Biochemist: The target is an (R)-stereoselective amidase from an unclassified Candidatus Hydrogenedentes, possibly just one domain of it.

Target sequence: MDADIALMPEMWSIGYTRFDPEKTGAREEFYYDALALQDETVQRFAMLARDLDMAIGFTYLEQFDPAPRNALTLFDRPGEVVFTYAKVHTSDFKSMEASMTPGEGFPTGVLNTRAGPVRVGSMICFDREQPESARILMLQGAELVLTPPMPAD

Starting binder, an 88-residue minibinder: LLEDLIKNGNMAIIKIKRAEGPDGPARSVKTTYPRRDGSRTNVYQYFNYDEDGRLYLQAIEYEEVEVDDDDDEPVVVGRRFRKAYDDN

Predicted complex (target, then binder):
């Protein structure tokens, strides 16, 4: 495959599913599914990026205090982390996003592609619609902005 | 695992190209969103440099592609093109 980046759909680790926060134990089950960057499950994708010689945008429910984040970690072709971004502008009307910690910024990093080095950033869903998001990435020199697709289902 | 996701169309596949000539964009990015039935959406982003040497998005093209079951040829069934906000 001659692709430079494979980008997973939003919230791939658990799927983009909703839960009833009024159901006993549902929020705790949601939190239990969160992954840390160092977890073997996540690090398998760092190894996959290296094996495929292709960058991977891994999207997951990220362990975080006080609550998990809607996150993307970008692994480069060697399998090293370029950045981890978490959705900044979460929606209050969805039970899942209301149970999350908002991200604090829009990191960028340089990705070596077949077309040369490219400074890359990311925006997830609602962050894409905020003018401040695009402006921050532009001021940091982002040349490509990764936007995870919606899940197929 | 990842091969299954690519086959089932759950991932975006991104390819970055250099300029294709003196009149073409300075850089283009093709993102393919494949689906299980072989159809796909291709999104092309075209970039150029401004007077300060910064790369900016100039235009976006959307391309809907289906596969003809009879001959396996991809067939473009829809296309949209728009200029990005820099010219507007």
């Amino acid at each position: 495959m001659d692709a430079d980046i494979a980008l997973m759909p939003e919230m791939w680790s658990i799927g983009y599913t909703r839960f009833d926060p009024e159901k006993t134990g549902a929020r705790e089950e949601f939190y239990y599914d969160a992954l840390a960057l160092q977890d073997e499950t996540v690090q398998r994708f760092a190894m996959l990026a290296r094996d495929l010689d292709m960058a991977i945008g891994f999207t997951y429910l990220e362990q975080f205090d006080p609550a998990p984040r809607n996150a993307l970690t970008l692994f480069d072709r060697p399998g090293e982390v370029v950045f981890t971004y978490a959705k900044v502008h979460t929606s209050d009307f969805k039970s899942m996003e209301a149970s999350m910690t908002p991200g604090e910024g829009f990191p960028t990093g340089v990705l070596n592609t077949r077309a040369g080095p490219v400074r890359v950033g990311s925006m997830i869903c609602f962050d894409r619609e905020q003018p401040e998001s695009a402006r921050i990435l532009m001021l940091q020199g982002a040349e490509l902005v990764l936007t995870p697709p919606m899940p197929a289902d | 695992l990842l091969e299954d996701l690519i086959k089932n169309g759950n991932m975006a596949i991104i390819k970055i190209k250099r300029a294709e000539g003196p009149d073409g964009p300075a850089r283009s990015v093709k993102t393919t969103y494949p689906r299980r039935d072989g159809s796909r959406t291709n999104v092309y982003q075209y970039f150029n440099y401004d007077e300060d040497g910064r790369l900016y998005l100039q235009a976006i093209e959307y391309e809907e592609v289906e596969v003809d079951d009879d001959d396996d040829e991809p067939v473009v069934v829809g296309r949209r093109f728009r200029k990005a906000y820099d010219d507007n």

What is the site like?

Structural biologist: It includes the target's strand from Asp4 to Leu7, hydrophobic helix residues Phe45, Leu48 and Leu52, and a stretch around Glu143 and Leu144. The structures are computed, and every change in binding is a prediction model's judgment of the interface, not a measurement.

Biochemist: Substitutions are all in the binder, each mutant built on the incumbent, the best design so far. What does p.Leu55Val do?

Structural biologist: It is less likely to bind, by the model, so the start remains the incumbent. Leu55, in the binder's fourth strand, rests against target Glu143. Valine is shorter, but the mutant cannot be placed reliably, so contacts offer no explanation.

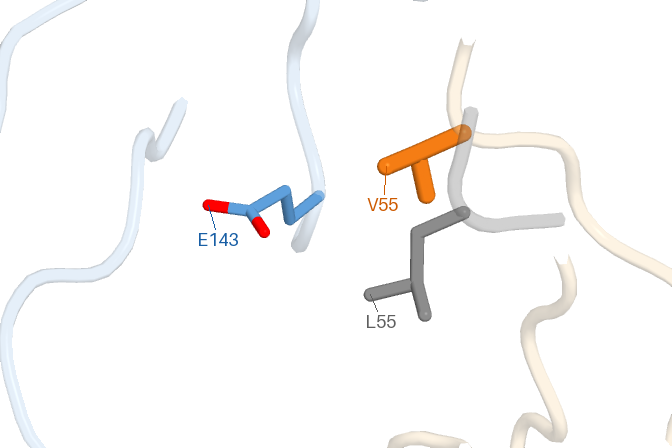
p.Leu55Val beside target Glu143, with the old side chain gray, the new one orange and target residues blue. The close-ups each come from a single predicted structure, whose polar contacts are dashed; the text counts only contacts that most of the models share.

Biochemist: And p.Leu5Ala + p.Ile14Arg + p.Arg18Met?

Structural biologist: The model finds binding less likely. Leu5, in the binder's first helix, meets target Trp12. In its first strand, Ile14 pairs with the target backbone and covers target Ile5 and Leu7, while Arg18 meets target Ala115. The mutant's position is uncertain. Arginine plausibly suits that hydrophobic patch poorly, though any of the three could be responsible.

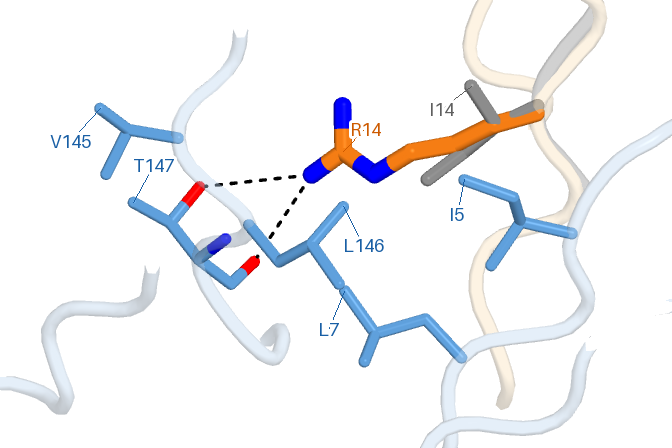
p.Ile14Arg with target Ile5, Leu7 and Leu146.

Biochemist: What about p.Asn10Asp?

Structural biologist: It is about as likely to bind, by the model, and the incumbent stays. Both residues, early in the first strand, lie against target Pro9, so their similar shape may matter more than charge. Binder Ile16 also picks up target Asp4.

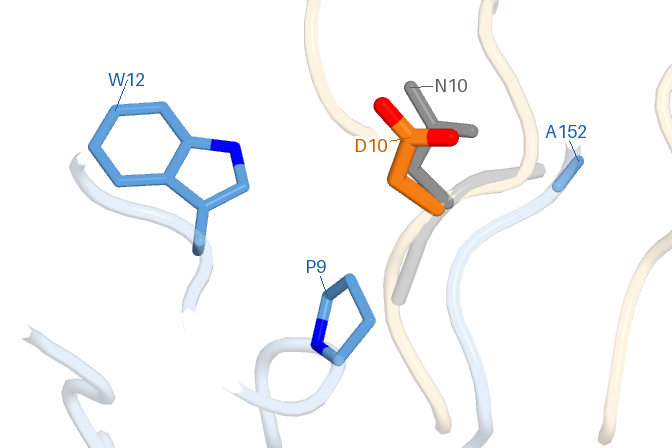
p.Asn10Asp near target Pro9, Trp12 and Ala152.

Biochemist: How does p.Met11Tyr + p.Ala12Tyr + p.Ile13Leu + p.Leu55His fare?

Structural biologist: Binding becomes less likely in the model, with no dependable placement. In the binder's first strand, Met11 and Ile13 meet target Ala6, and Ala12 hydrogen-bonds to the backbone of target Leu7 beside Pro149. Tyrosines might crowd this close pairing, but Leu55's contact with target Glu143 is also at stake.

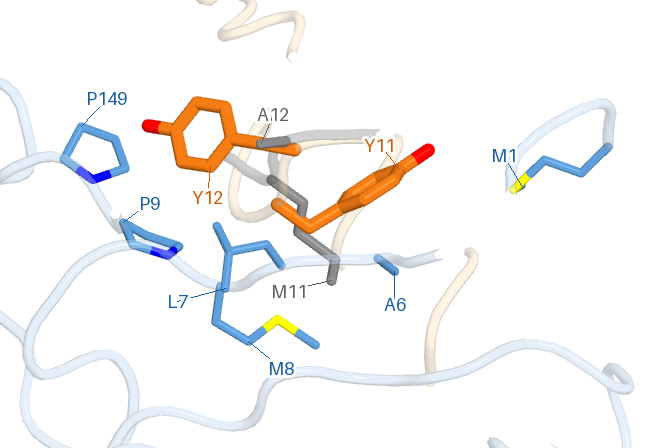
p.Ala12Tyr and p.Met11Tyr with target Ala6, Leu7, Met8 and Pro149.

Biochemist: Next, p.Asn8Arg + p.Lys15Arg?

Structural biologist: More likely to bind, by the model, and it becomes the incumbent. Helix position 8 had no lasting contact, and arginine there grazes target Trp12. Strand position 15 trades a salt bridge with target Asp2 for light contact with Asp2 and Asp4. Binder Leu1 gains target Leu48, and binder Leu5 gains target Met8, so better seating of the helix may contribute.

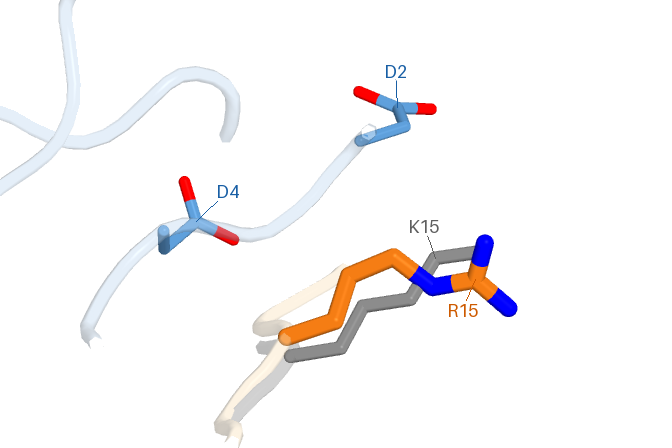
p.Lys15Arg with target Asp2 and Asp4.

Biochemist: Then p.Leu1Ile + p.Ile16Ala?

Structural biologist: The model makes this far less likely to bind and cannot settle on a pose. The binder's terminal Leu1 lies on target Phe45 and Leu48. Its first-strand Ile16 hydrogen-bonds through its backbone to target Asp4 and contacts Ala115 and Val118. Alanine probably leaves that hydrophobic space underfilled, though it is not tested alone.

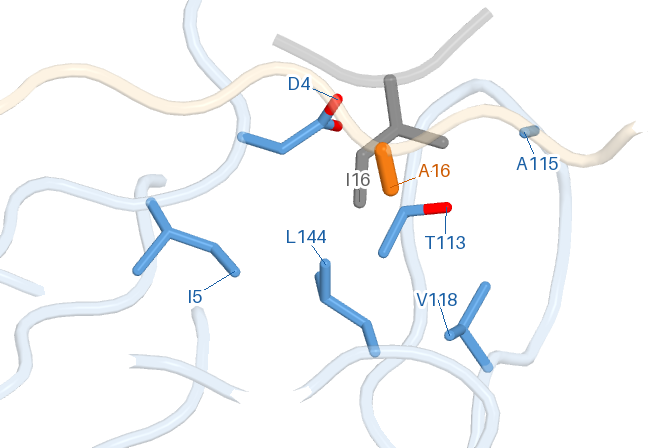
p.Ile16Ala with target Asp4, Ala115, Val118 and Leu144.

Biochemist: What happens with p.Ala12Gln + p.Leu55Lys?

Structural biologist: Its predicted chance of binding falls. Binder Ala12 sits against target Leu7 and Pro149, where glutamine may be too large. Lysine in place of Leu55 could in principle pair with target Glu143, but there is no trustworthy pose to show that.

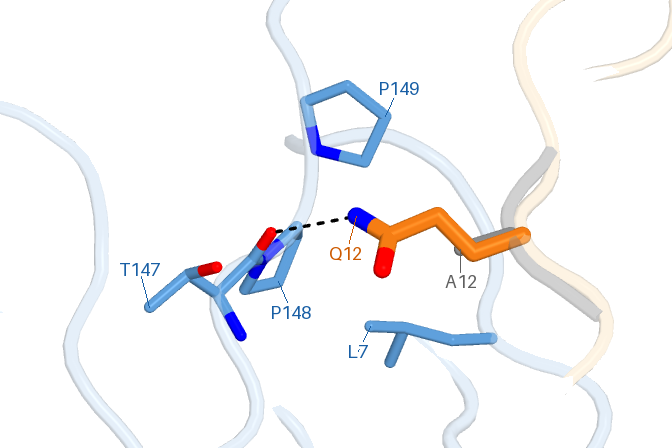
p.Ala12Gln with target Leu7 and Pro149.

Biochemist: And p.Ala12Tyr + p.Arg15Glu?

Structural biologist: Less likely to bind, by the model, and the docking is unresolved. Tyrosine again adds bulk where the strands pair, while glutamate puts negative charge where binder Arg15 brushes target Asp2 and Asp4. Crowding and repulsion are both plausible.

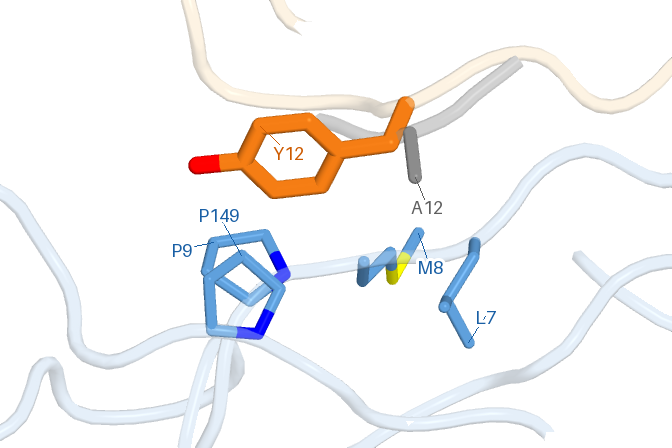
p.Ala12Tyr with target Leu7, Met8 and Pro149.

Biochemist: How about p.Leu5Met + p.Met11Asn + p.Arg27Leu + p.Leu55Phe?

Structural biologist: By the model, binding is much less likely. In the incumbent, Leu5 and Met11 both contact target Met8, second-strand Arg27 forms a salt bridge with target Glu143, and Leu55 leans on that same glutamate. Asparagine removes a hydrophobic side chain, but with no reliable pose I cannot separate the four effects.

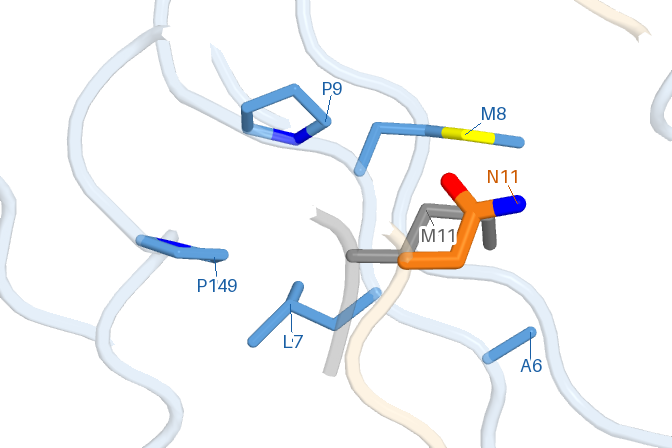
p.Met11Asn, laid onto the earlier design's pose, with target Ala6, Met8 and Pro9.

Biochemist: What of p.Met11Val + p.Ile14Phe + p.Ile16Arg?

Structural biologist: The predicted likelihood of binding drops sharply, and the placement is uncertain. All three lie in the binder's pairing strand. Valine shortens the side chain facing target Met8, phenylalanine may overfill the space by target Ile5 and Leu7, and arginine brings charge toward target Val118.

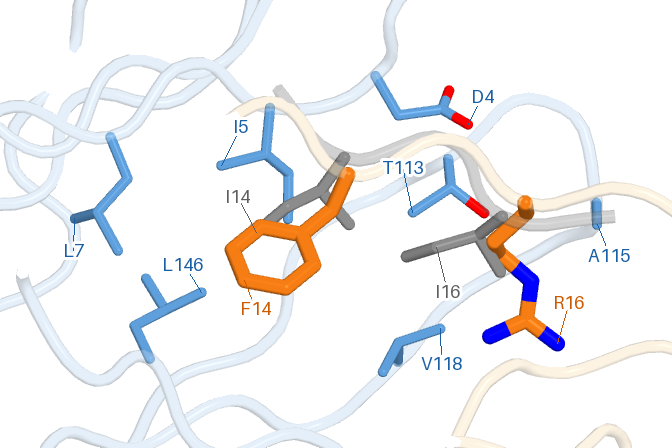
p.Ile14Phe and p.Ile16Arg with target Ile5, Leu7, Ala115 and Val118.

Biochemist: And p.Leu1Ala + p.Asp87Asn?

Structural biologist: This mutant is more likely to bind, by the model, and takes over as incumbent. Alanine gives up Leu1's contact with target Phe45 and only skims Leu48. Position 87, in a loop near the other end, has no persistent target contact either way. The contacts don't explain the gain.

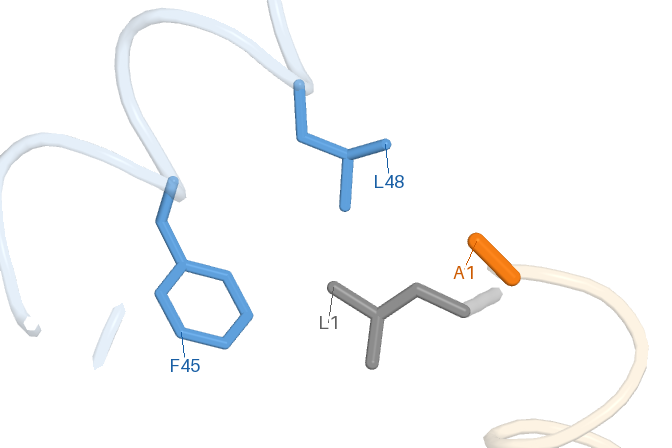
p.Leu1Ala with target Phe45 and Leu48.

Biochemist: What does p.Arg27Leu do alone?

Structural biologist: The model rates binding more likely, so it is carried forward. Position 27 loses its salt bridge to target Glu143, which leucine only brushes. Binder Arg18 now makes that bridge, and third-strand Tyr49 adds a hydrogen bond. Removing one arginine seems to free the glutamate for better-placed partners. Binder Arg8 also settles onto target Trp12, while binder Ile6 leaves target Met1.

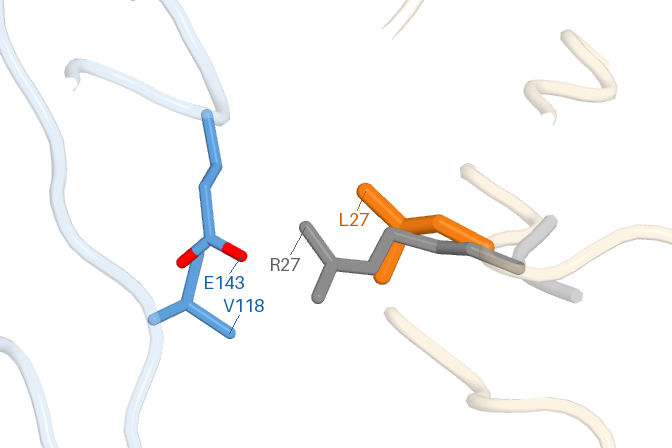
p.Arg27Leu with target Val118 and Glu143.

Biochemist: Then p.Ile13Asn + p.Leu27Phe?

Structural biologist: Far less likely to bind, by the model, with no convincing pose. Binder Ile13 contacts target Met1 and Ala6, and asparagine is both more polar and less suited to a strand. Phenylalanine at 27 could also crowd the partners of target Glu143.

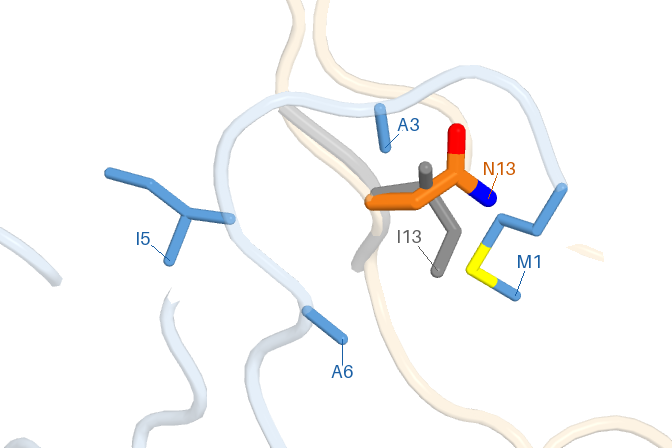
p.Ile13Asn with target Met1, Ala3, Ile5 and Ala6.

Biochemist: How does p.Met11Leu + p.Gly24Asp + p.Pro34Phe + p.Val67Ile do?

Structural biologist: Its predicted chance of binding rises, making it the incumbent. Leu11 keeps methionine's hydrophobic contact with target Met8. Loop position 24 and strand positions 34 and 67 hold no regular target contact before or after, and binder Asn10 loses target Pro151. An effect on the binder's own fold is possible, but the contacts give no reason.

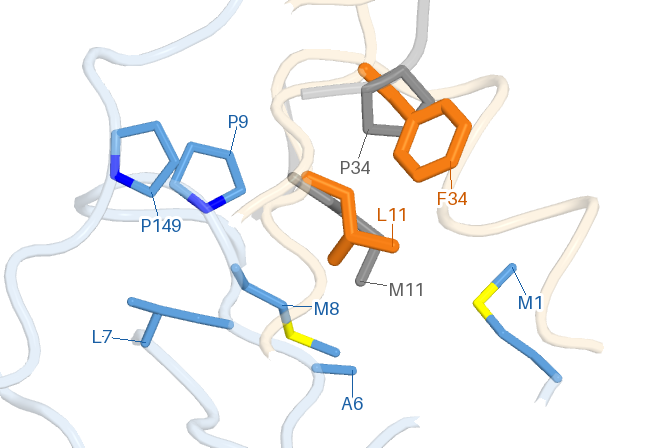
p.Met11Leu and p.Pro34Phe with target Leu7, Met8, Pro9 and Pro149.

Biochemist: Next, p.Leu5Val + p.Arg18Gln?

Structural biologist: The model considers binding much less likely. Valine at 5 keeps target Met8 but exchanges Phe45 for Trp12. Gln18 merely rests on target Ala115, losing arginine's salt bridge to Glu143 and its hydrogen bond to the Pro117 backbone. Binder Tyr49 loses its bond to target Glu143, and binder Ile16 leaves target Leu144. Undoing that polar network is a likely contributor.

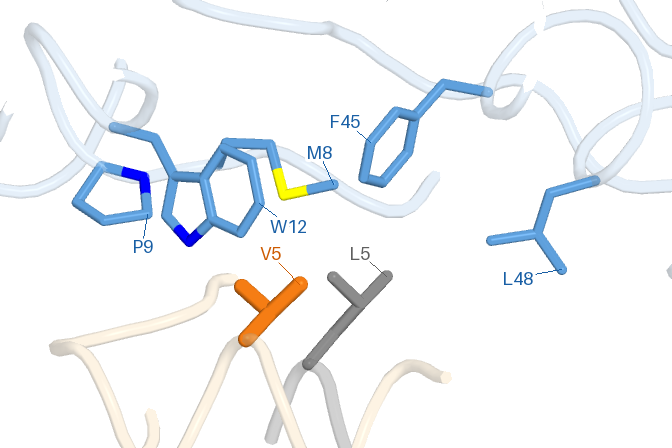
p.Leu5Val with target Met8, Trp12 and Phe45.

Biochemist: And p.Leu5Ala + p.Leu27His?

Structural biologist: Far less likely to bind, by the model. Ala5 retains target Met8 but no longer reaches Phe45, which binder Ala1 now contacts. His27 and binder Arg18 gain hydrogen bonds to the target backbone, at Glu143 and Ala115 respectively, and binder Ile16 swaps target Asp4 for Val118. The new bonds may not repay the smaller hydrophobic side chain.

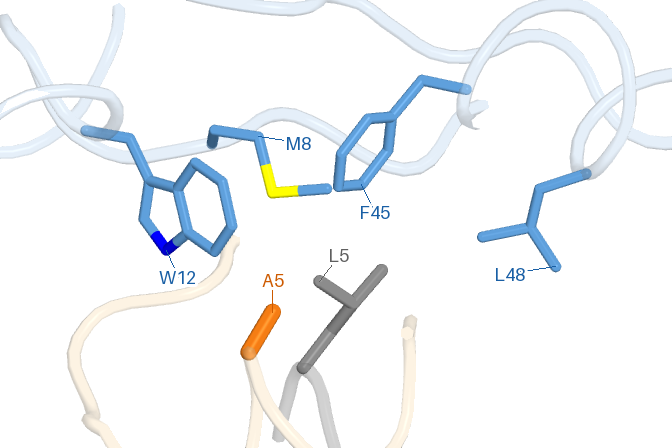
p.Leu5Ala with target Met8, Trp12, Phe45 and Leu48.

Biochemist: What about p.Leu5Lys + p.Leu11Trp + p.Arg54Ser?

Structural biologist: Binding is less likely, the model says. Lys5 loses target Met8 and Phe45, and fourth-strand Ser54 loses arginine's faint contact with target Met138. Trp11 spreads across target Ala6 to Pro9 and Trp12, while binder Arg8 and Asn10 lose target Trp12 and Pro9. Despite other small gains, the large ring may displace its neighbors, and lysine is a poor match for a hydrophobic patch.

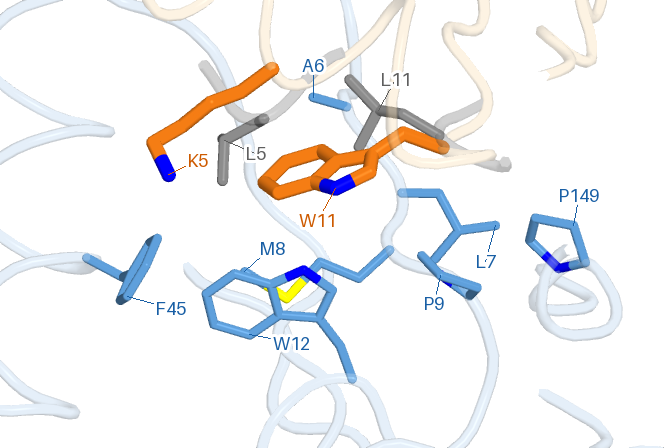
p.Leu11Trp and p.Leu5Lys with target Met8, Pro9, Trp12 and Phe45.

Biochemist: And p.Ile13Val + p.Leu55Val + p.Asp72Gly?

Structural biologist: More likely to bind, by the model, so it replaces the incumbent. Val13 leaves target Ala6 and lightly meets Met1, Ala3 and Ile5. Val55 keeps contact with target Glu143, which binder Tyr49 now also lies against. Fifth-strand position 72 has no sustained target contact. Since p.Leu55Val alone lowered the prediction earlier, its effect may depend on context, or its companions may outweigh it.

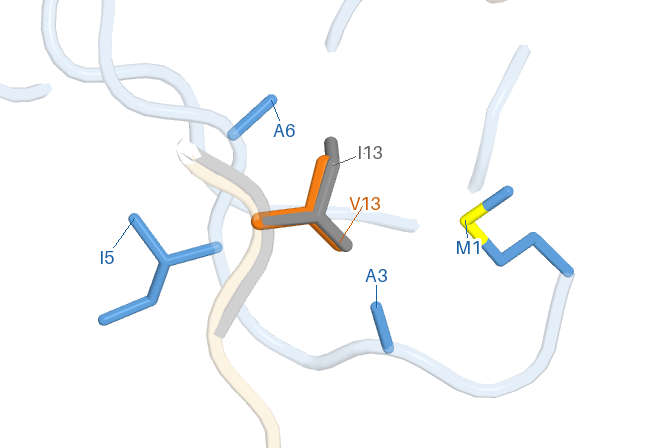
p.Ile13Val with target Met1, Ala3, Ile5 and Ala6.

Biochemist: Which design is best overall?

Structural biologist: That last mutant. By the model it is far more likely to bind than the start, and its interface is confidently predicted.

Final sequence: ALEDLIKRGNLAVIRIKRAEGPDDPALSVKTTYFRRDGSRTNVYQYFNYDEDGRVYLQAIEYEEVEIDDDDGEPVVVGRRFRKAYDNN

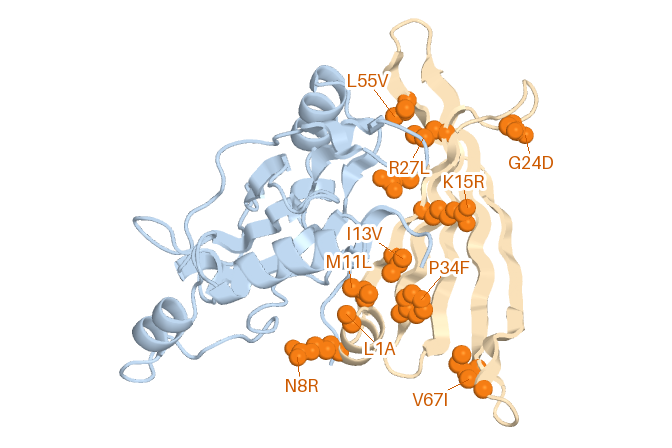
The final complex, with the target pale blue, the binder pale orange and side chains that differ from the start as orange spheres.

Biochemist: So what does this target want from a binder?

Structural biologist: The predictions favor a strand paired with the target's Asp4 to Leu7. On the binder, that means small Ala12 by target Pro149, Ile14 over target Ile5 and Leu7, and Ile16 against target Val118 and Leu144. Medium hydrophobic residues suit binder positions 11 and 13, and positive charge at 15 complements target Asp2. In the helix they favor Leu5 on target Met8, with Arg8 at target Trp12. For target Glu143, they favor binder Arg18 and Tyr49, with leucine at 27 instead of a competing arginine.

They disfavor bulk at binder position 12, charge at 14 or 16, an acid at 15, and replacing Leu5 or Arg18. Those warnings all come from combined substitutions, so each is an inference.